User: Which surface of maleylacetoacetate isomerase from Rhodospirillales does this nanobody cover?

Target: MIKLYDFFNSGASYRTRIALNLKKLDYEQIPIHLTQDGGKQFSEEYSNINPQNYVPTLIDGNVQVIQSMAIMEYLEELYPEPRLLPGSIADRANIRALANIVACDIHPINNLRVRLFLENEMQVDKLKQKLWIENWIFSGFSAYEKAYNAGPKGKFSYGDSPTIADACLIPQMANARRNDCDLSNFTILQSIEYECNQLAPFSKALPDNQPK

Starting nanobody: QVQLVESGGGPVEAGGSLRLSCAASGRTDDIIAMAWFRQAPGKEREFLSVLQLKFNIASIADSVKGRFTMSRDPAKITVYLQMNGLKPEDTAVYYCAAVSRVLDGRGYPVGLDTDWGQGTQVTVSS

A model of the two together, with the target as the first chain:
Amino acid sequence: MIKLYDFFNSGASYRTRIALNLKKLDYEQIPIHLTQDGGKQFSEEYSNINPQNYVPTLIDGNVQVIQSMAIMEYLEELYPEPRLLPGSIADRANIRALANIVACDIHPINNLRVRLFLENEMQVDKLKQKLWIENWIFSGFSAYEKAYNAGPKGKFSYGDSPTIADACLIPQMANARRNDCDLSNFTILQSIEYECNQLAPFSKALPDNQPK
Amino acid sequence: QVQLVESGGGPVEAGGSLRLSCAASGRTDDIIAMAWFRQAPGKEREFLSVLQLKFNIASIADSVKGRFTMSRDPAKITVYLQMNGLKPEDTAVYYCAAVSRVLDGRGYPVGLDTDWGQGTQVTVSS
């Protein structure tokens, strides 16, 4: 039985739920609430499981994997069908590049831990915090649309089948909406979001559909 | 040294519309964002919208989403707040703000400053 240490509103956990659902894998969710009691991720028990104090963590028997990108690679190697990294070496490289626009260059610098540091340690006011959030989301989404246009196009981020790129993008778009970002000018991303959310693996992964 | 001049406020009946404008002058080359806030009597200043010039995308606060829109004159650093479906609770002083890069003596960015306009009164009668 696969176990997922998870928080419903974590973007990285949301990616992992999408990937597990696309692979048609059963898993047990073990909630780690990131804000109750100063953050359950900092408990001694969880610190021993994930040394970064982040979610998600995947447990598969004796195998323990941190980092949503590593988890998705692990799942792709162990359960290759349906493929989330399909095609040639070049196709898979381009899919990873799209995923990493989100995973490396948007999500980490807009994560809750960074925003709390800006607010509490750096004394950044709310207007400047908003500018920070938007700067990285809009820059990343603009680059994502340009990369889409340089690629095969299609219903999803890379062609006509969902990939790990879509698993990263959809949670980031949900995060942008929670931060009151207007996404109306990102028409390509909105089209991809619509297509993804018509699929049960994506809709079942929505934060609102998770145990609290 | 950015100067901000708001205009377009005044009395309006409930259900009516107003368009506020804010013209920036002075050292406008370093402005990275323009924003609208309001302050009702006895309340704290409330964020309404922000537009980062680099992206030309306006974000609107949930409290006024669907009724207020923010836009920009593409040729100038002038921003607008279109306010539709006005309600008595929208009565407030409306402020324009500009966020600018602060440069040191060598021209390197070292921070951000916010400049505020003097505000324009909007009064919505029932």

Reply: It covers a helical face bearing the target's hydrophobic Leu127, Leu131 and Phe138 and polar Lys130, Glu134 and Asn135, plus a neighbouring loop from Asp180 to Phe186. All structures here are modelled, and the binding outcomes are predictions drawn from them, not measurements. Numbering is sequential along each chain and follows no antibody scheme. Each trial edits the parent sequence, meaning the best design so far.

User: What is the expected outcome of Gln52Asn in CDR2?

Reply: Binding is likely improved over the start. The binder's Gln52 rests against target Leu131 and hydrogen bonds to its backbone and to Glu134. The shorter asparagine keeps only the Glu134 bond, but new hydrogen bonds join binder Lys54 to target Asn135 and binder Thr114 to target Asp125. The smaller amide may let the nanobody settle more favourably. This becomes the parent sequence.

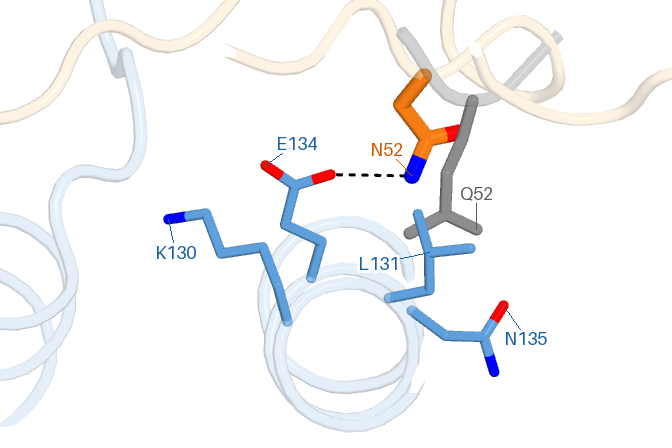
Gln52Asn near target Leu131, Glu134 and Asn135, with the old side chain gray, the new one orange and target residues blue. Here and below, any dashes link polar atoms that lie close in one sampled model; the text follows the consensus of the predictions, so the two can differ.

User: How does Lys54Asp in CDR2 change binding?

Reply: It is predicted to leave binding about as is. Lysine's hydrogen bond to target Asn135 goes, and aspartate finds no lasting partner, which suggests that this bond contributes little. The parent sequence keeps lysine.

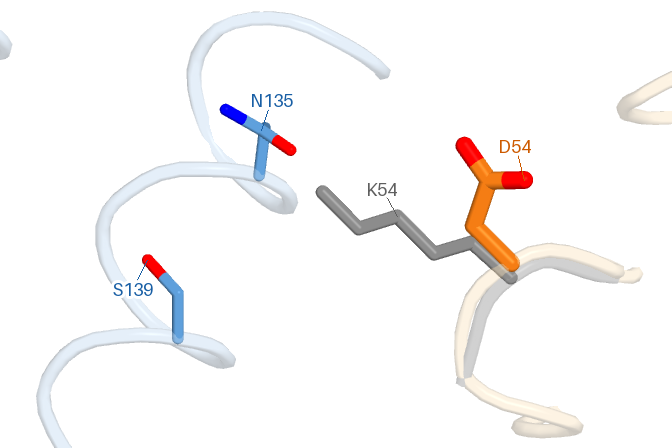
Lys54Asp with target Asn135 and Ser139.

User: What does Ala33Trp in CDR1 do to complex formation?

Reply: Complex formation is predicted to be strongly disfavoured. Alanine's methyl group sits against target Leu131, whereas with tryptophan the nanobody cannot be placed reliably. The large ring probably lacks room, so alanine stays.

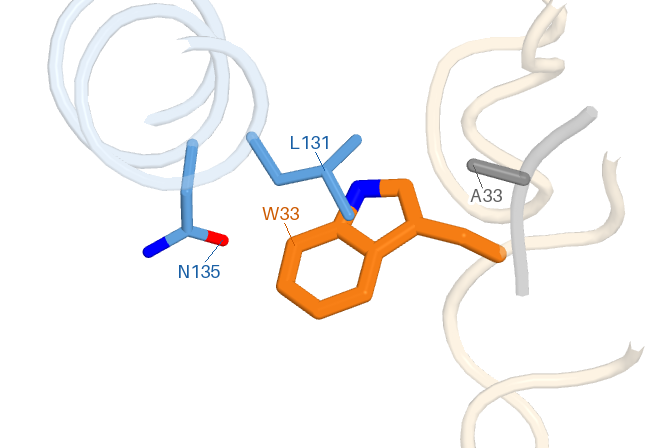
Ala33Trp beside target Leu131 and Asn135.

User: Would Phe55Tyr in CDR2 make the binder better?

Reply: Probably not; its predicted binding is worse. Phenylalanine lies against target Asn135, Phe138 and Ser139, while tyrosine keeps Phe138 and Ser139 but loses Asn135. The added hydroxyl may shift the ring along the helix. The edit is dropped.

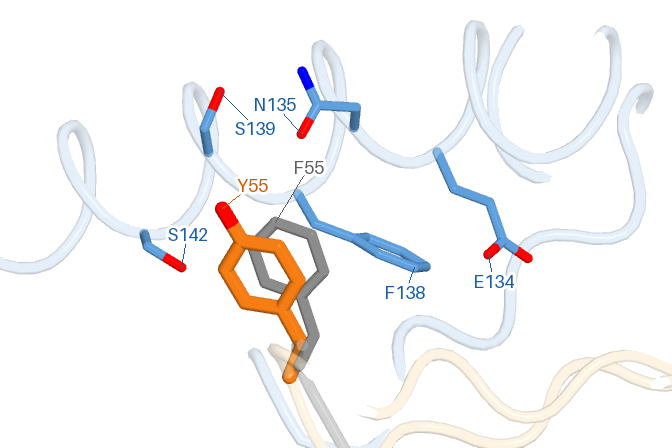
Phe55Tyr with target Asn135, Phe138 and Ser139.

User: How should Phe55Gln compare with the parent sequence?

Reply: Binding is expected to be greatly impaired. No dependable bound arrangement emerges, so glutamine's contacts are unknown. A flexible polar chain is presumably a poor substitute for a hydrophobic ring against target Phe138. Phenylalanine remains.

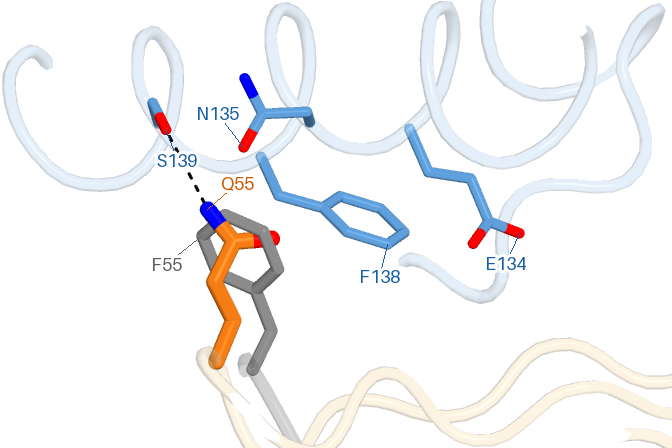
Phe55Gln near target Glu134, Asn135, Phe138 and Ser139.

User: What effect does Val99Ile in CDR3 have?

Reply: It sharply erodes predicted binding. Both side chains touch target Leu127 and Leu131, so the contacts do not explain the loss. One extra carbon might crowd an already snug spot. Valine is retained.

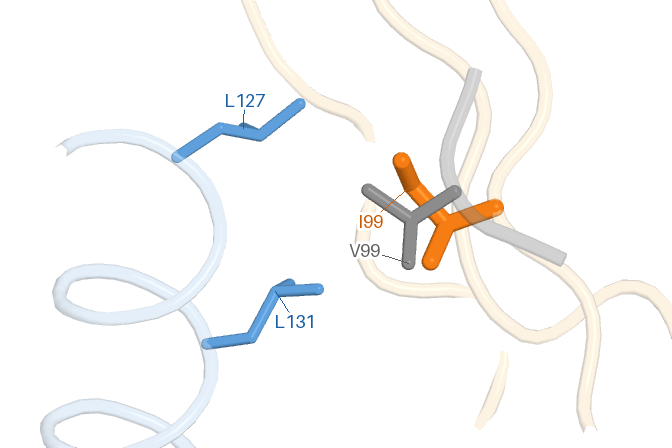
Val99Ile beside target Leu127 and Leu131.

User: How would Ser59Met in CDR2 affect complex formation?

Reply: The complex is predicted to be much less favoured. Serine hydrogen bonds to target Glu134 and the Asp182 backbone, and touches Cys181. Methionine makes neither bond, spreading instead across target Lys130, Glu134, Asn179, Asp180 and Cys181.

Elsewhere, binder Asn52 gains packing against target Glu134, and binder Ala58 forms a backbone hydrogen bond with target Asp182. However, binder Lys54 and Phe55 let go of target Asn135, and binder Thr114 of target Asp125. The bulk seems to displace the nanobody, and the edit is discarded.

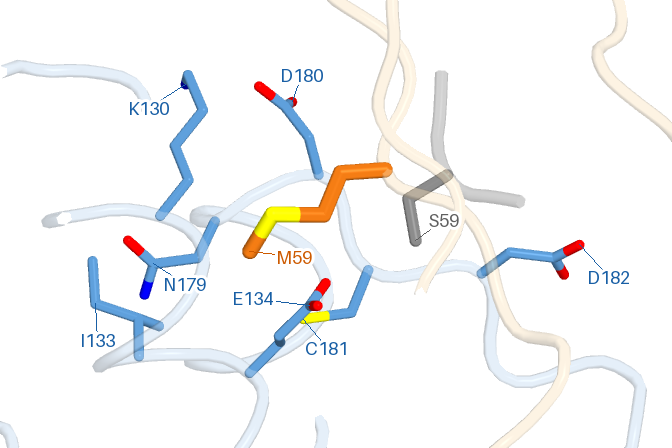
Ser59Met among target Lys130, Glu134 and Asn179 to Asp182.

User: Would Tyr108Asn in CDR3 improve the binder?

Reply: Probably, yes; predicted binding is better. Neither residue makes lasting contact with the target, so the interface offers no explanation, though an effect on the shape of CDR3 is possible. The edit joins Gln52Asn in the parent sequence.

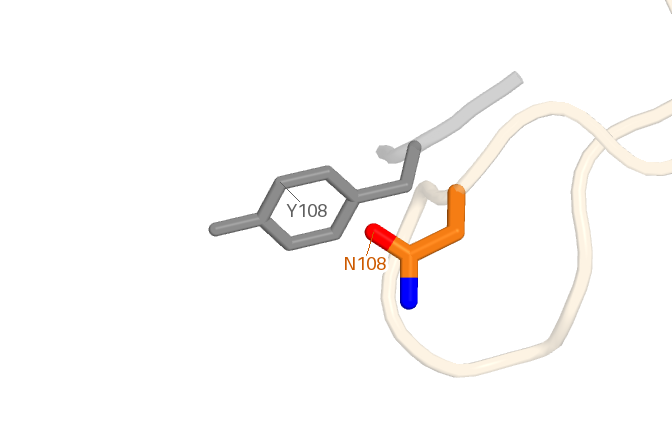
Tyr108Asn, with no target residue close enough to draw.

User: What is expected from Phe55Tyr on this parent sequence?

Reply: Binding is likely impaired, as before. Tyrosine again keeps target Phe138 and Ser139 while losing Asn135, and this time binder Lys54 also loses its hydrogen bond to Asn135. The hydroxyl appears unwelcome in both backgrounds, so phenylalanine stays.

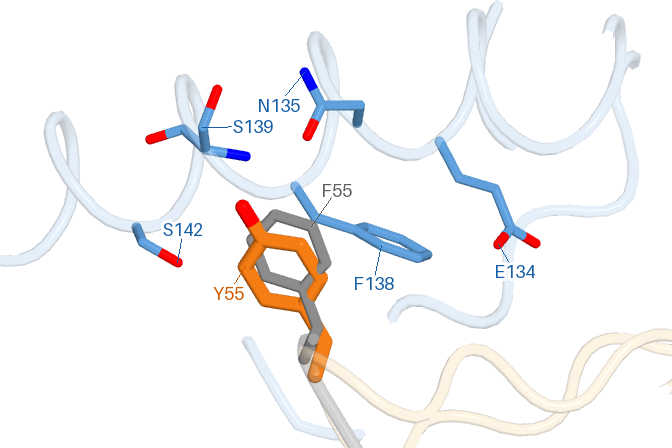
Phe55Tyr alongside target Asn135, Phe138, Ser139 and Ser142.

User: How does Ser59Lys change binding?

Reply: It is predicted to erode binding severely. Serine bonds to target Glu134 and the Asp182 backbone, but the lysine variant has no trustworthy placement. Although a positive charge might seem suited to these acidic neighbours, lysine is probably too long for the space. Serine is kept.

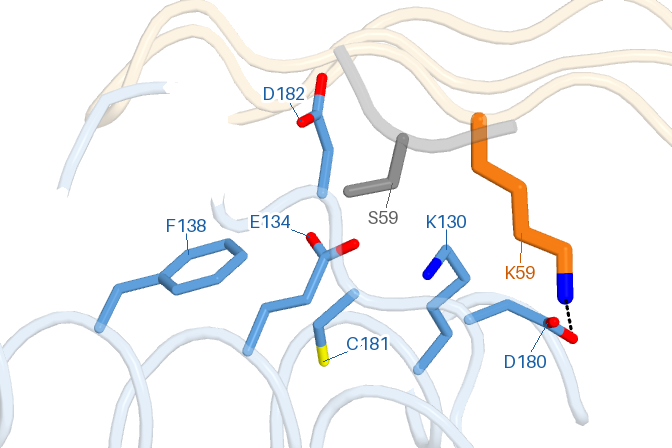
Ser59Lys near target Glu134, Asp180 and Asp182.

User: What is the prediction for complex formation with Asn52Asp?

Reply: It is predicted to be heavily disfavoured. Asparagine's amide can donate a hydrogen bond to target Glu134, whereas aspartate puts a negative charge beside that carboxylate. Since size hardly changes, repulsion and the lost bond are the likely causes. Asparagine stays.

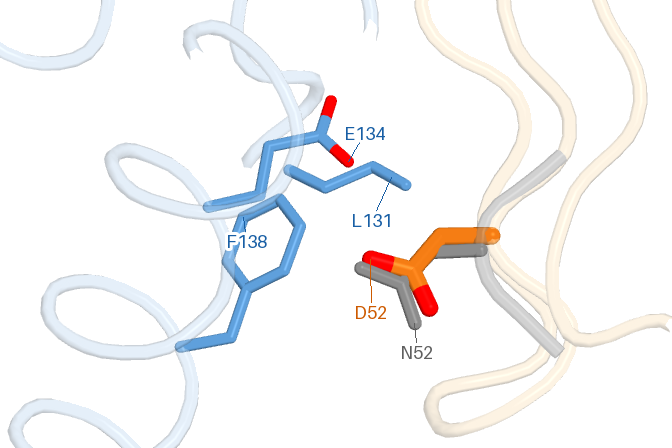
Asn52Asp with target Leu131, Glu134 and Phe138.

User: Would Ile57Pro in CDR2 make a better binder?

Reply: Probably not; it looks far worse in the predictions. Isoleucine nestles against target Phe138 and Phe186, spanning helix and loop. With proline the binding geometry is uncertain; it may both remove that hydrophobic packing and distort the binder's backbone. The parent sequence stands.

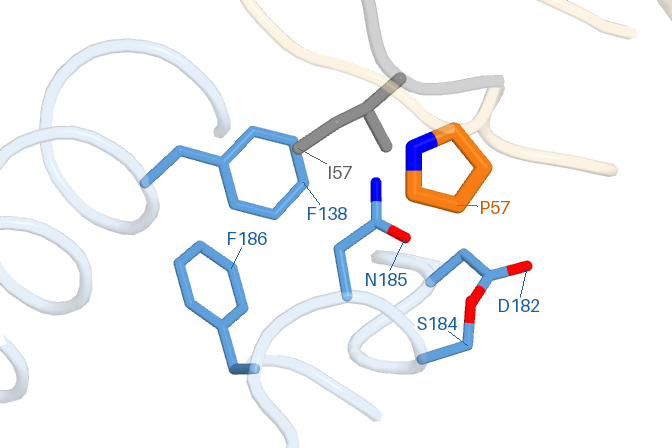
Ile57Pro near target Phe138, Asp182 and Phe186.

User: How is Ser59Leu expected to fare against the parent sequence?

Reply: Binding is likely impaired by a wide margin. Leucine's side chain cannot make serine's hydrogen bonds to target Glu134 and Asp182, and no convincing complex emerges. Together with methionine and lysine, this points to a site that needs a small polar residue. Serine remains.

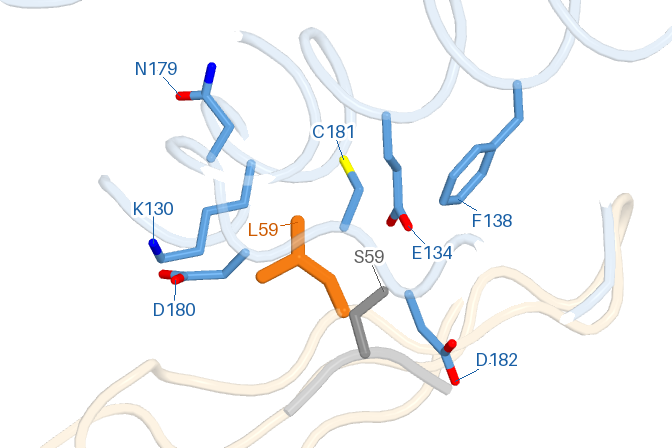
Ser59Leu among target Glu134, Cys181 and Asp182.

User: What does Asn56His in CDR2 do to binding?

Reply: It leaves predicted binding essentially unchanged. Either residue only grazes target Asn185, so this position probably lies at the rim, with room for a ring. The edit is not carried forward.

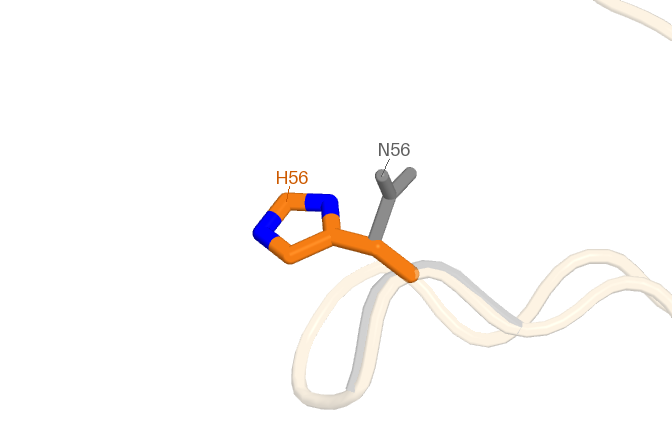
Asn56His, with no target residue within drawing distance.

User: How does Ala33Phe affect complex formation?

Reply: Complex formation is predicted to be disfavoured. Alanine touches only target Leu131, while phenylalanine also reaches Leu127, Lys130 and Glu134. Binder Ile57 gains contact with target Asp182, but binder Val50 loses target Leu127 and binder Phe55 loses target Asn135. As with tryptophan, bulk here seems to disturb the surrounding fit. Alanine is kept.

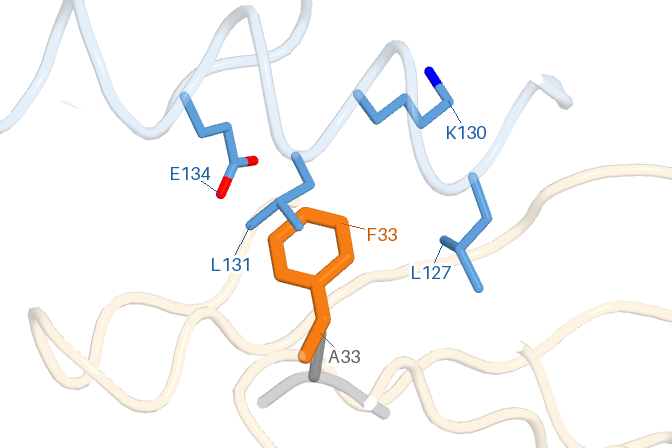
Ala33Phe with target Leu127, Lys130, Leu131 and Glu134.

User: Would Ala58Gln in CDR2 make the binder better?

Reply: Probably, yes; modelled binding improves. Both residues merely brush target Asp182, so the local contact does not account for it. Farther away, binder Phe37 gains packing against target Lys126 and binder Thr114 against target Asp125, while binder Val50 loses target Leu127. A small shift in seating may be responsible. The edit enters the parent sequence.

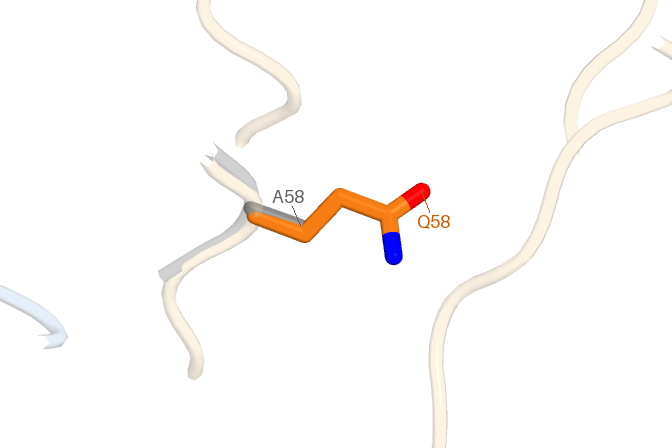
Ala58Gln, with no target residue near enough to show.

User: Which design comes out best overall?

Reply: The one carrying Gln52Asn, Ala58Gln and Tyr108Asn. It is predicted to bind far better than the start, with a confidently modelled interface.

Final nanobody: QVQLVESGGGPVEAGGSLRLSCAASGRTDDIIAMAWFRQAPGKEREFLSVLNLKFNIQSIADSVKGRFTMSRDPAKITVYLQMNGLKPEDTAVYYCAAVSRVLDGRGNPVGLDTDWGQGTQVTVSS

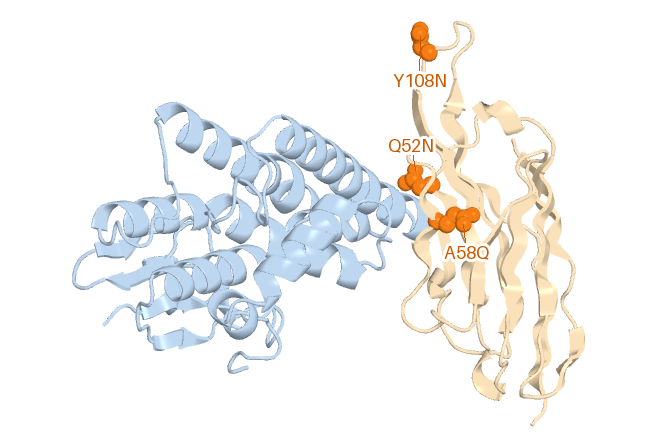
The whole final complex, with the target pale blue, the binder pale orange and side chains that differ from the start as orange spheres.

User: What does this target want from a binder?

Reply: The predictions favour compact hydrophobic side chains over target Leu127 and Leu131, supplied by binder Ala33, Ala35 and Val99, with framework Phe37 alongside. Target Phe138 suits the plain aromatic ring of binder Phe55 and the branched chain of Ile57, which also reaches target Phe186. Target Glu134 pairs best with small, neutral hydrogen bond donors, the binder's Asn52 and Ser59.

Binder positions 54 and 56 each tolerate the one substitution tried, while Gln58 and Asn108 are favoured for reasons that seem indirect. The predictions argue against added bulk at binder positions 33, 59 and 99, more polar replacements at 55, proline at 57 and a negative charge at 52.